Researcher: The target is antibiotic biosynthesis monooxygenase from Tannerellaceae.

Target sequence: MTSCNGNAQPAEQTETKEAPAPKKEKKTIVCRAVVKDGQQAAFTEVAHKLVEATRQEPGNVSYNLYQSPFDSTMFIFYEEYKDEAAFNAHANSEHFKAFSSAIPDMLAEELNIEQF

Starting nanobody, numbered sequentially along the chain: EVQLQASGGGLVQAGGSLRLSCAASGRTLALFVMAWFRQAPGKEREFVTAINLLTGETSYTDSVKGRFTISRDNAKNTVYLEMNSLKPEDTAVYYCATGHGGGLDDAPNPSEYQYWGQGTQVTVSS

Computed backbone of the complex, before any changes:
Amino acid sequence: MTSCNGNAQPAEQTETKEAPAPKKEKKTIVCRAVVKDGQQAAFTEVAHKLVEATRQEPGNVSYNLYQSPFDSTMFIFYEEYKDEAAFNAHANSEHFKAFSSAIPDMLAEELNIEQF
Amino acid sequence: EVQLQASGGGLVQAGGSLRLSCAASGRTLALFVMAWFRQAPGKEREFVTAINLLTGETSYTDSVKGRFTISRDNAKNTVYLEMNSLKPEDTAVYYCATGHGGGLDDAPNPSEYQYWGQGTQVTVSS
Repeated sequence: MTSCNGNAQPAEQTETKEAPAPKKEKKTIVCRAVVKDGQQAAFTEVAHKLVEATRQEPGNVSYNLYQSPFDSTMFIFYEEYKDEAAFNAHANSEHFKAFSSAIPDMLAEELNIEQF
Repeated sequence: EVQLQASGGGLVQAGGSLRLSCAASGRTLALFVMAWFRQAPGKEREFVTAINLLTGETSYTDSVKGRFTISRDNAKNTVYLEMNSLKPEDTAVYYCATGHGGGLDDAPNPSEYQYWGQGTQVTVSS
């Protein structure tokens, strides 16, 4: 069974103009980081602590950090939470604050954080 | 460096409303909380409100609950403070500040904020 629906339909819905969109239960976060050259090891060390602690959160489904094989300064976090409340618990955690406090001098640019 | 520009203050009669803006520019790296503090003449600076920039959660000091609302503009690196039902005791210089975030339990502590704006005067006449 091919479940590829391609999401090729940005077309507007014309049949229910006022219908509310379904609420997403699962919360997905994609966070892209670009670090300063020479800071990759320091960033990875603090990020590893964040990954380990986040995976212990009851509401975390997955939390993975990837580094580009073509540009070692480029990283992406792929994060899944059971719902929005679980993501809020992560964002309010001590391990998130420790991470956000440790990384400003390692970053080449602002984090790009997309929520789905 | 981060620069915060607070604006929107002014003179208003008691019962009136004002909207303050705080625009952030520069290297806004890993900053996930913004707050408003205020300082009346001869008084210590006091916490008014904060917002978590990732979650949208907010915290307010008791004296402004129900009258003040903090909000953010996703596209403009800007937070707002809507102030309604203003009282003479709200007269102060209002400062915005930003920091690295975490939970809002520590939001009233000024040491949580690494960058501060220059302030905007709010004067409420009786």

Modeller: All structures and binding outcomes here come from computation, not measurement.

Researcher: What does L to I at position 54, in the binder's CDR2, do?

Modeller: It scores below the starting sequence, which remains the parent. Isoleucine keeps leucine's packing against target F96 and I113 and its backbone hydrogen bond to Q115, but trades A91 for F87. Branching closer to the backbone may suit this hydrophobic patch less well.

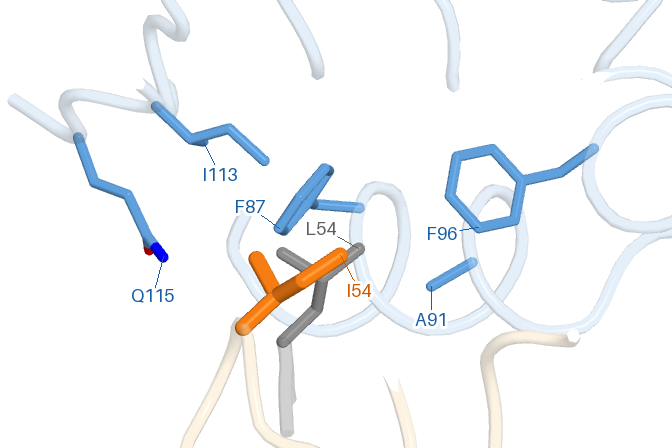
L (gray) to I (orange) at position 54, with target F87, A91, F96, I113 and Q115 in blue. In every panel, a dashed line is a polar contact in that particular model; only those that persist from model to model count as bonds in the text.

Researcher: And L to F at position 54?

Modeller: Predicted binding is weaker. The ring contacts target E110 and I113, giving up A91, F96 and Q115. The binder shifts, and its E57 loses a hydrogen bond to target N92. Phenylalanine may be too bulky for leucine's place.

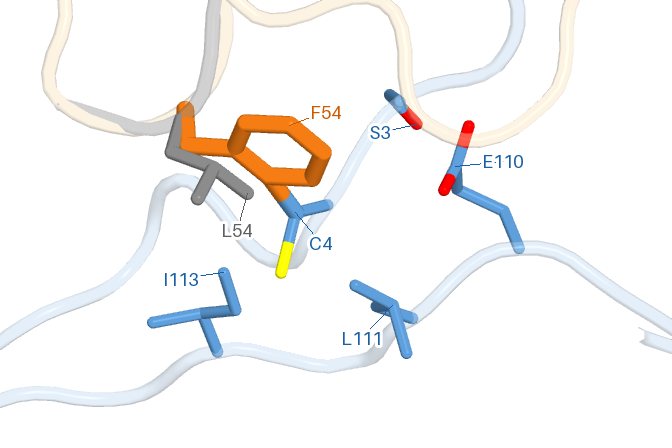
L to F at position 54 near target E110, L111 and I113, with the parent overlaid on the new pose.

Researcher: What about L to F at position 54 with E to R at position 57, also in CDR2?

Modeller: That design scores far below the parent sequence. Binder E57 normally lies against target N88 and bonds to N92. No reliable pose emerges for the variant, so its contacts cannot explain the drop.

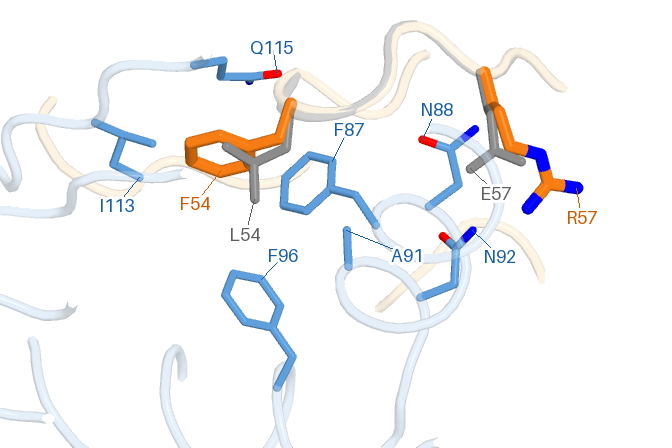
L to F at position 54 and E to R at position 57, overlaid on the parent's pose near target N88, N92 and F96.

Researcher: How does T to R at position 28, in CDR1, fare?

Modeller: It is predicted to improve binding and becomes the parent sequence. Threonine only grazes target E110, whereas the longer, positive arginine packs against it and forms a salt bridge. Binder R27 also leaves the like-charged target K36 and bonds to the backbone of target A108. Either change could help.

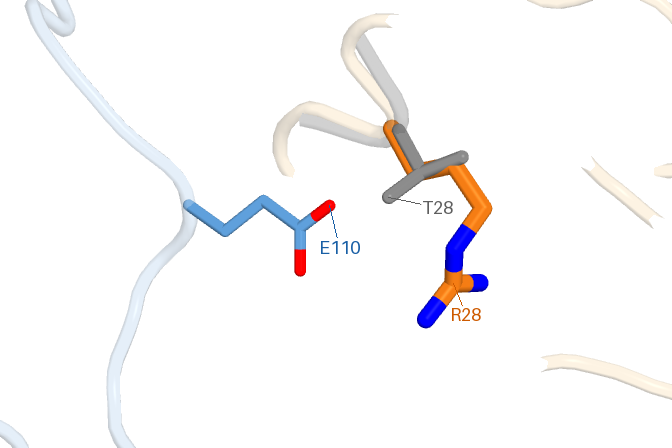
T to R at position 28, beside target E110.

Researcher: What happens with T to P at position 55, in CDR2?

Modeller: Predicted binding is much weaker. Threonine rests on target N88. Proline adds target E84 and F87, but the binder moves and its R28 loses the salt bridge. Proline's constrained backbone may reshape the loop at the expense of contacts elsewhere.

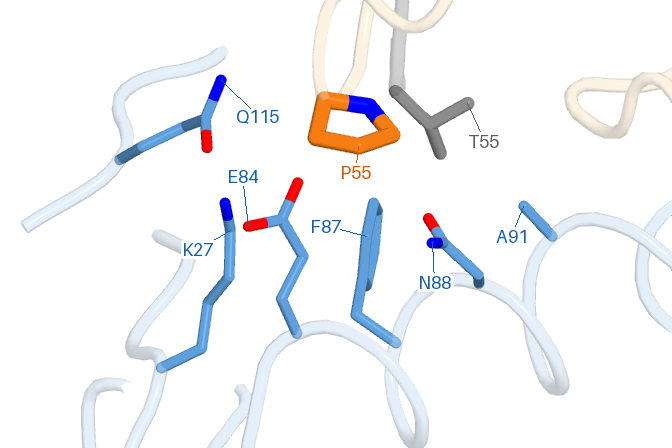
T to P at position 55, with target E84, F87 and N88.

Researcher: And G to M at position 102, in CDR3?

Modeller: This design outperforms the parent sequence in silico and replaces it. Glycine skims target A91 and N92, and methionine only brushes K97 and S100, so direct packing explains little. The benefit may come from loop rearrangement: binder G101 and L104 gain backbone hydrogen bonds to target S100 and N92, respectively, although binder N52 and H100 each lose a hydrogen bond.

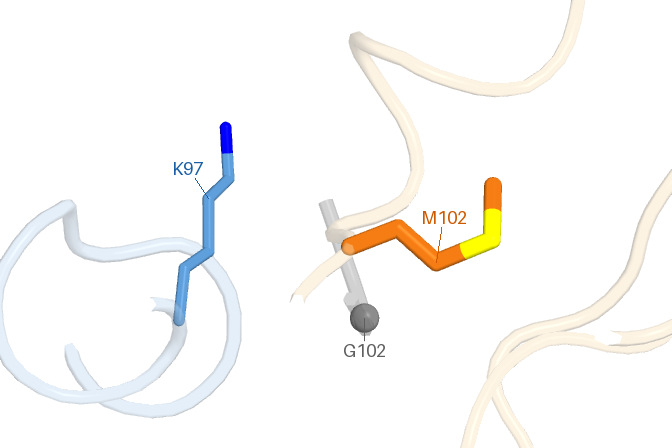
G to M at position 102 near target K97, with the parent overlaid on the new pose.

Researcher: In CDR1, what about L to Y at position 29 plus A to S at position 30?

Modeller: Predicted binding is essentially unchanged, so neither is kept. Tyrosine retains leucine's contacts with target P104, L107, E109 and E110, adding packing on A108 and a hydrogen bond to its backbone. Serine, like alanine, sits against target S100 and I103.

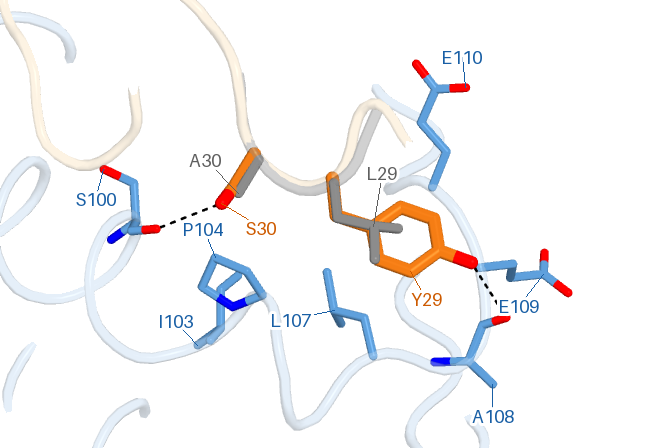
L to Y at position 29 and A to S at position 30, with target S100, I103, P104 and L107 through E110.

Researcher: And L to M at position 29 with F to S at position 32, in the same loop?

Modeller: The pair underperforms heavily in silico. Methionine preserves leucine's contacts, but serine hardly reaches target S100, where phenylalanine packs against F96, S100 and I113. Losing the ring is the likelier cause, though this design does not separate the substitutions.

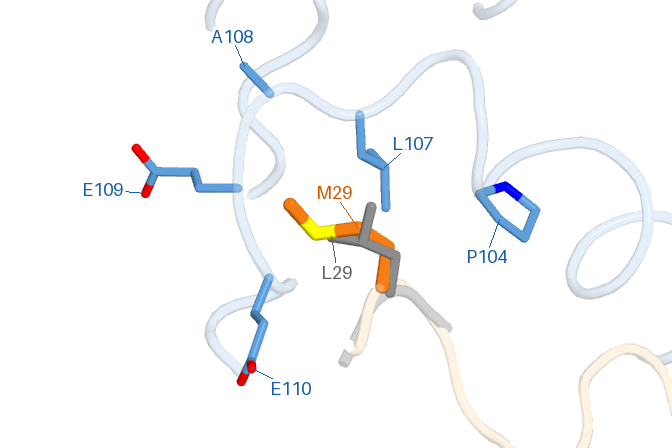
L to M at position 29, with target P104 and L107 through E110.

Researcher: What does G to A at position 101, in CDR3, do?

Modeller: It is predicted to impair binding greatly. Alanine keeps glycine's backbone hydrogen bond to target S100 and adds packing against K97 and S101. These contacts do not account for the loss.

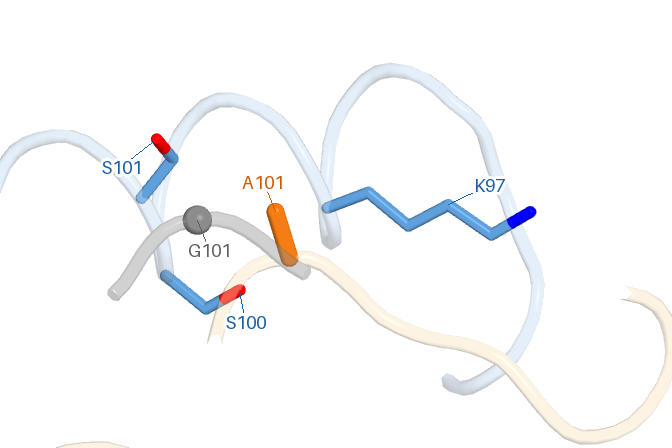
G to A at position 101, with target K97, S100 and S101.

Researcher: And G to Q at position 101?

Modeller: It scores below the parent sequence. Glutamine loses that backbone bond and makes only glancing contact with target K97 and S100. The binder shifts, separating its F32 from target S100 and its L54 from target F96, which may explain the cost.

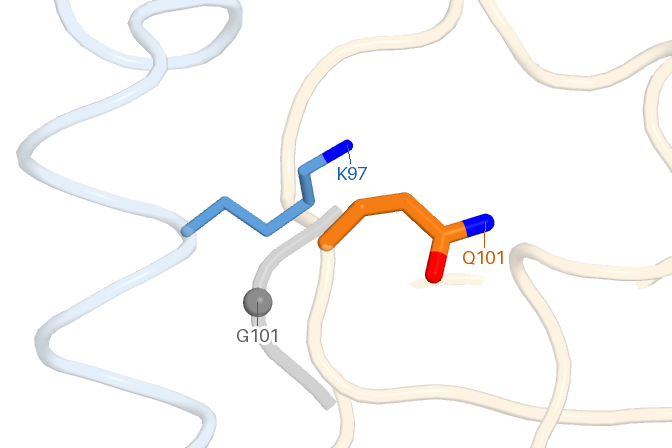
G to Q at position 101 near target K97, with the parent overlaid on the new pose.

Researcher: How about L to Y at position 29 alone?

Modeller: It scores about level with the parent sequence, which stays. Tyrosine again adds packing and a hydrogen bond at target A108 to leucine's contacts. Extra contacts need not bring a net predicted gain.

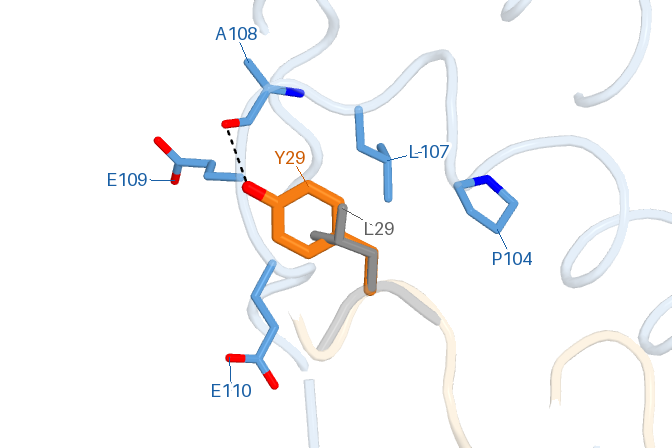
L to Y at position 29 near target P104 and L107 through E110, with the parent overlaid on the new pose.

Researcher: And F to L at position 32?

Modeller: Predicted binding is far weaker. Leucine still meets target F96 and S100 but no longer reaches I113. Together with the serine design, this suggests that the site needs the ring's size and shape as well as its hydrophobicity.

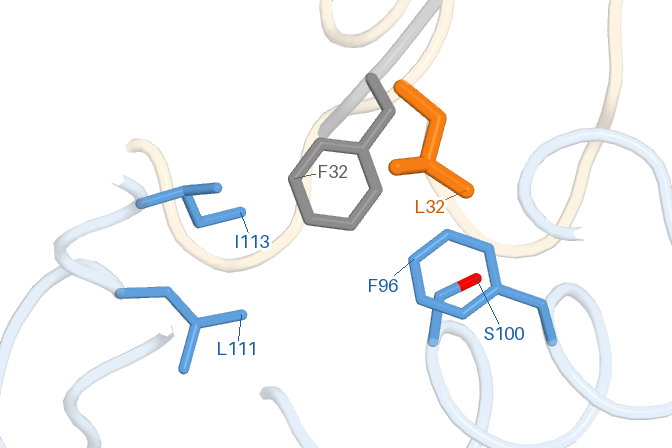
F to L at position 32, with target F96, S100, L111 and I113.

Researcher: What about G to A at position 101 with G to P at position 103, both in CDR3?

Modeller: The pair scores above the parent sequence and is carried forward. Alanine keeps the backbone bond to target S100 and now packs against F96. Proline rests on target N92, which glycine scarcely contacts. In the shifted pose, binder F32 gains target L111, while binder R28 and D105 lose salt bridges. Since alanine alone is strongly unfavorable, proline may hold the loop in a shape that accommodates it. Proline's effect without alanine is unknown.

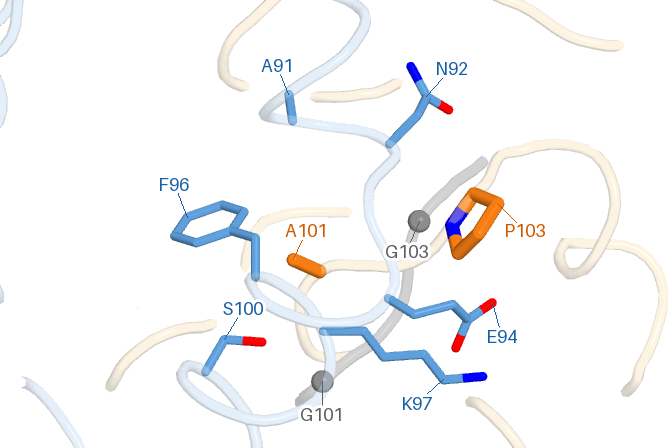
G to A at position 101 and G to P at position 103 near target N92, F96 and S100, with the parent overlaid on the new pose.

Researcher: And L to Y at position 54 with M to Q at position 102?

Modeller: That design underperforms by a wide margin in silico. In the parent sequence, binder L54 packs against target F87, F96 and I113, and binder M102 against target K97. The variant's placement is too uncertain to read contacts from, and neither substitution can be blamed alone.

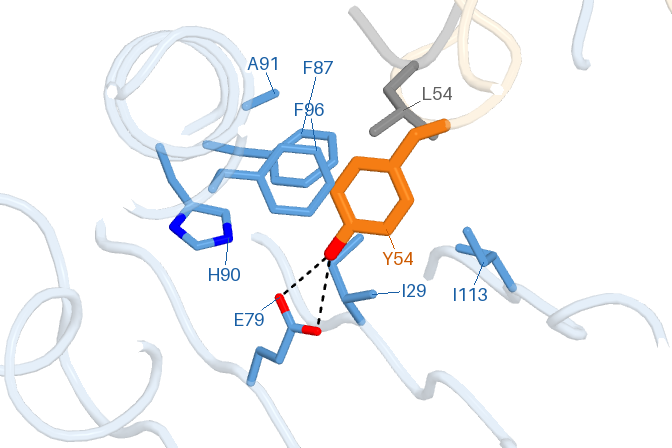
L to Y at position 54, with target F87, F96 and I113.

Researcher: What about R to T at position 28 with P to G at position 103?

Modeller: These reversions are predicted to impair binding sharply. Threonine loses arginine's backbone hydrogen bond to target E110, and glycine replaces proline's packing on target N92 with a backbone bond. The pose changes, pulling binder F32 off target S100 and L111. This fits binder A101 needing the proline, although the change at 28 may contribute.

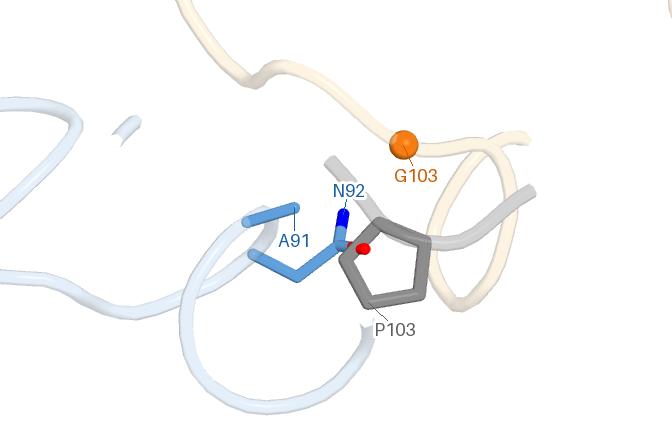
P to G at position 103 near target A91 and N92, with the parent overlaid on the new pose.

Researcher: Which design is best overall?

Modeller: The one combining T to R at position 28, G to A at position 101, G to M at position 102 and G to P at position 103. Its predicted binding is far stronger than the starting nanobody's, and its interface is modelled with confidence.

Its sequence: EVQLQASGGGLVQAGGSLRLSCAASGRRLALFVMAWFRQAPGKEREFVTAINLLTGETSYTDSVKGRFTISRDNAKNTVYLEMNSLKPEDTAVYYCATGHAMPLDDAPNPSEYQYWGQGTQVTVSS

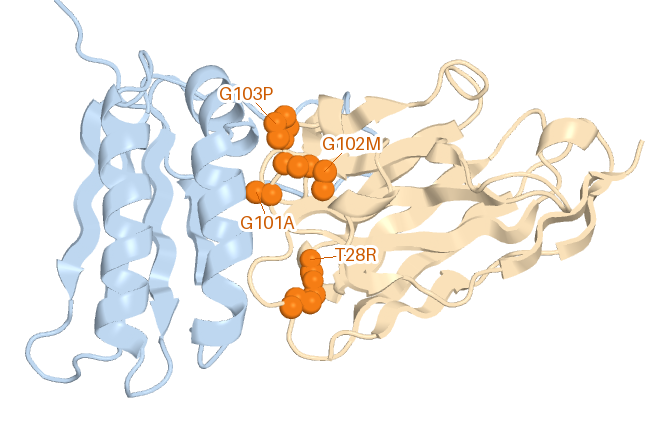
The final complex, with the target pale blue, the binder pale orange and the substituted side chains as orange spheres.

Researcher: So what does this target want from a binder?

Modeller: The predictions favor hydrophobic cover for target F96 and I113, supplied by phenylalanine at binder position 32 and leucine at 54. In CDR1, they favor arginine at 28 beside target E110, and accept leucine or tyrosine at 29, with a small residue at 30. In CDR3, they favor methionine at 102 and alanine at 101 paired with proline at 103. Around these, binder E57 bonds to target N92, and the acidic binder residues D106 and E112 pair with target K97, though none of the three is varied alone.

The predictions argue against smaller side chains at binder position 32, isoleucine or aromatic rings at 54, proline at 55, and replacing glycine at 101 on its own.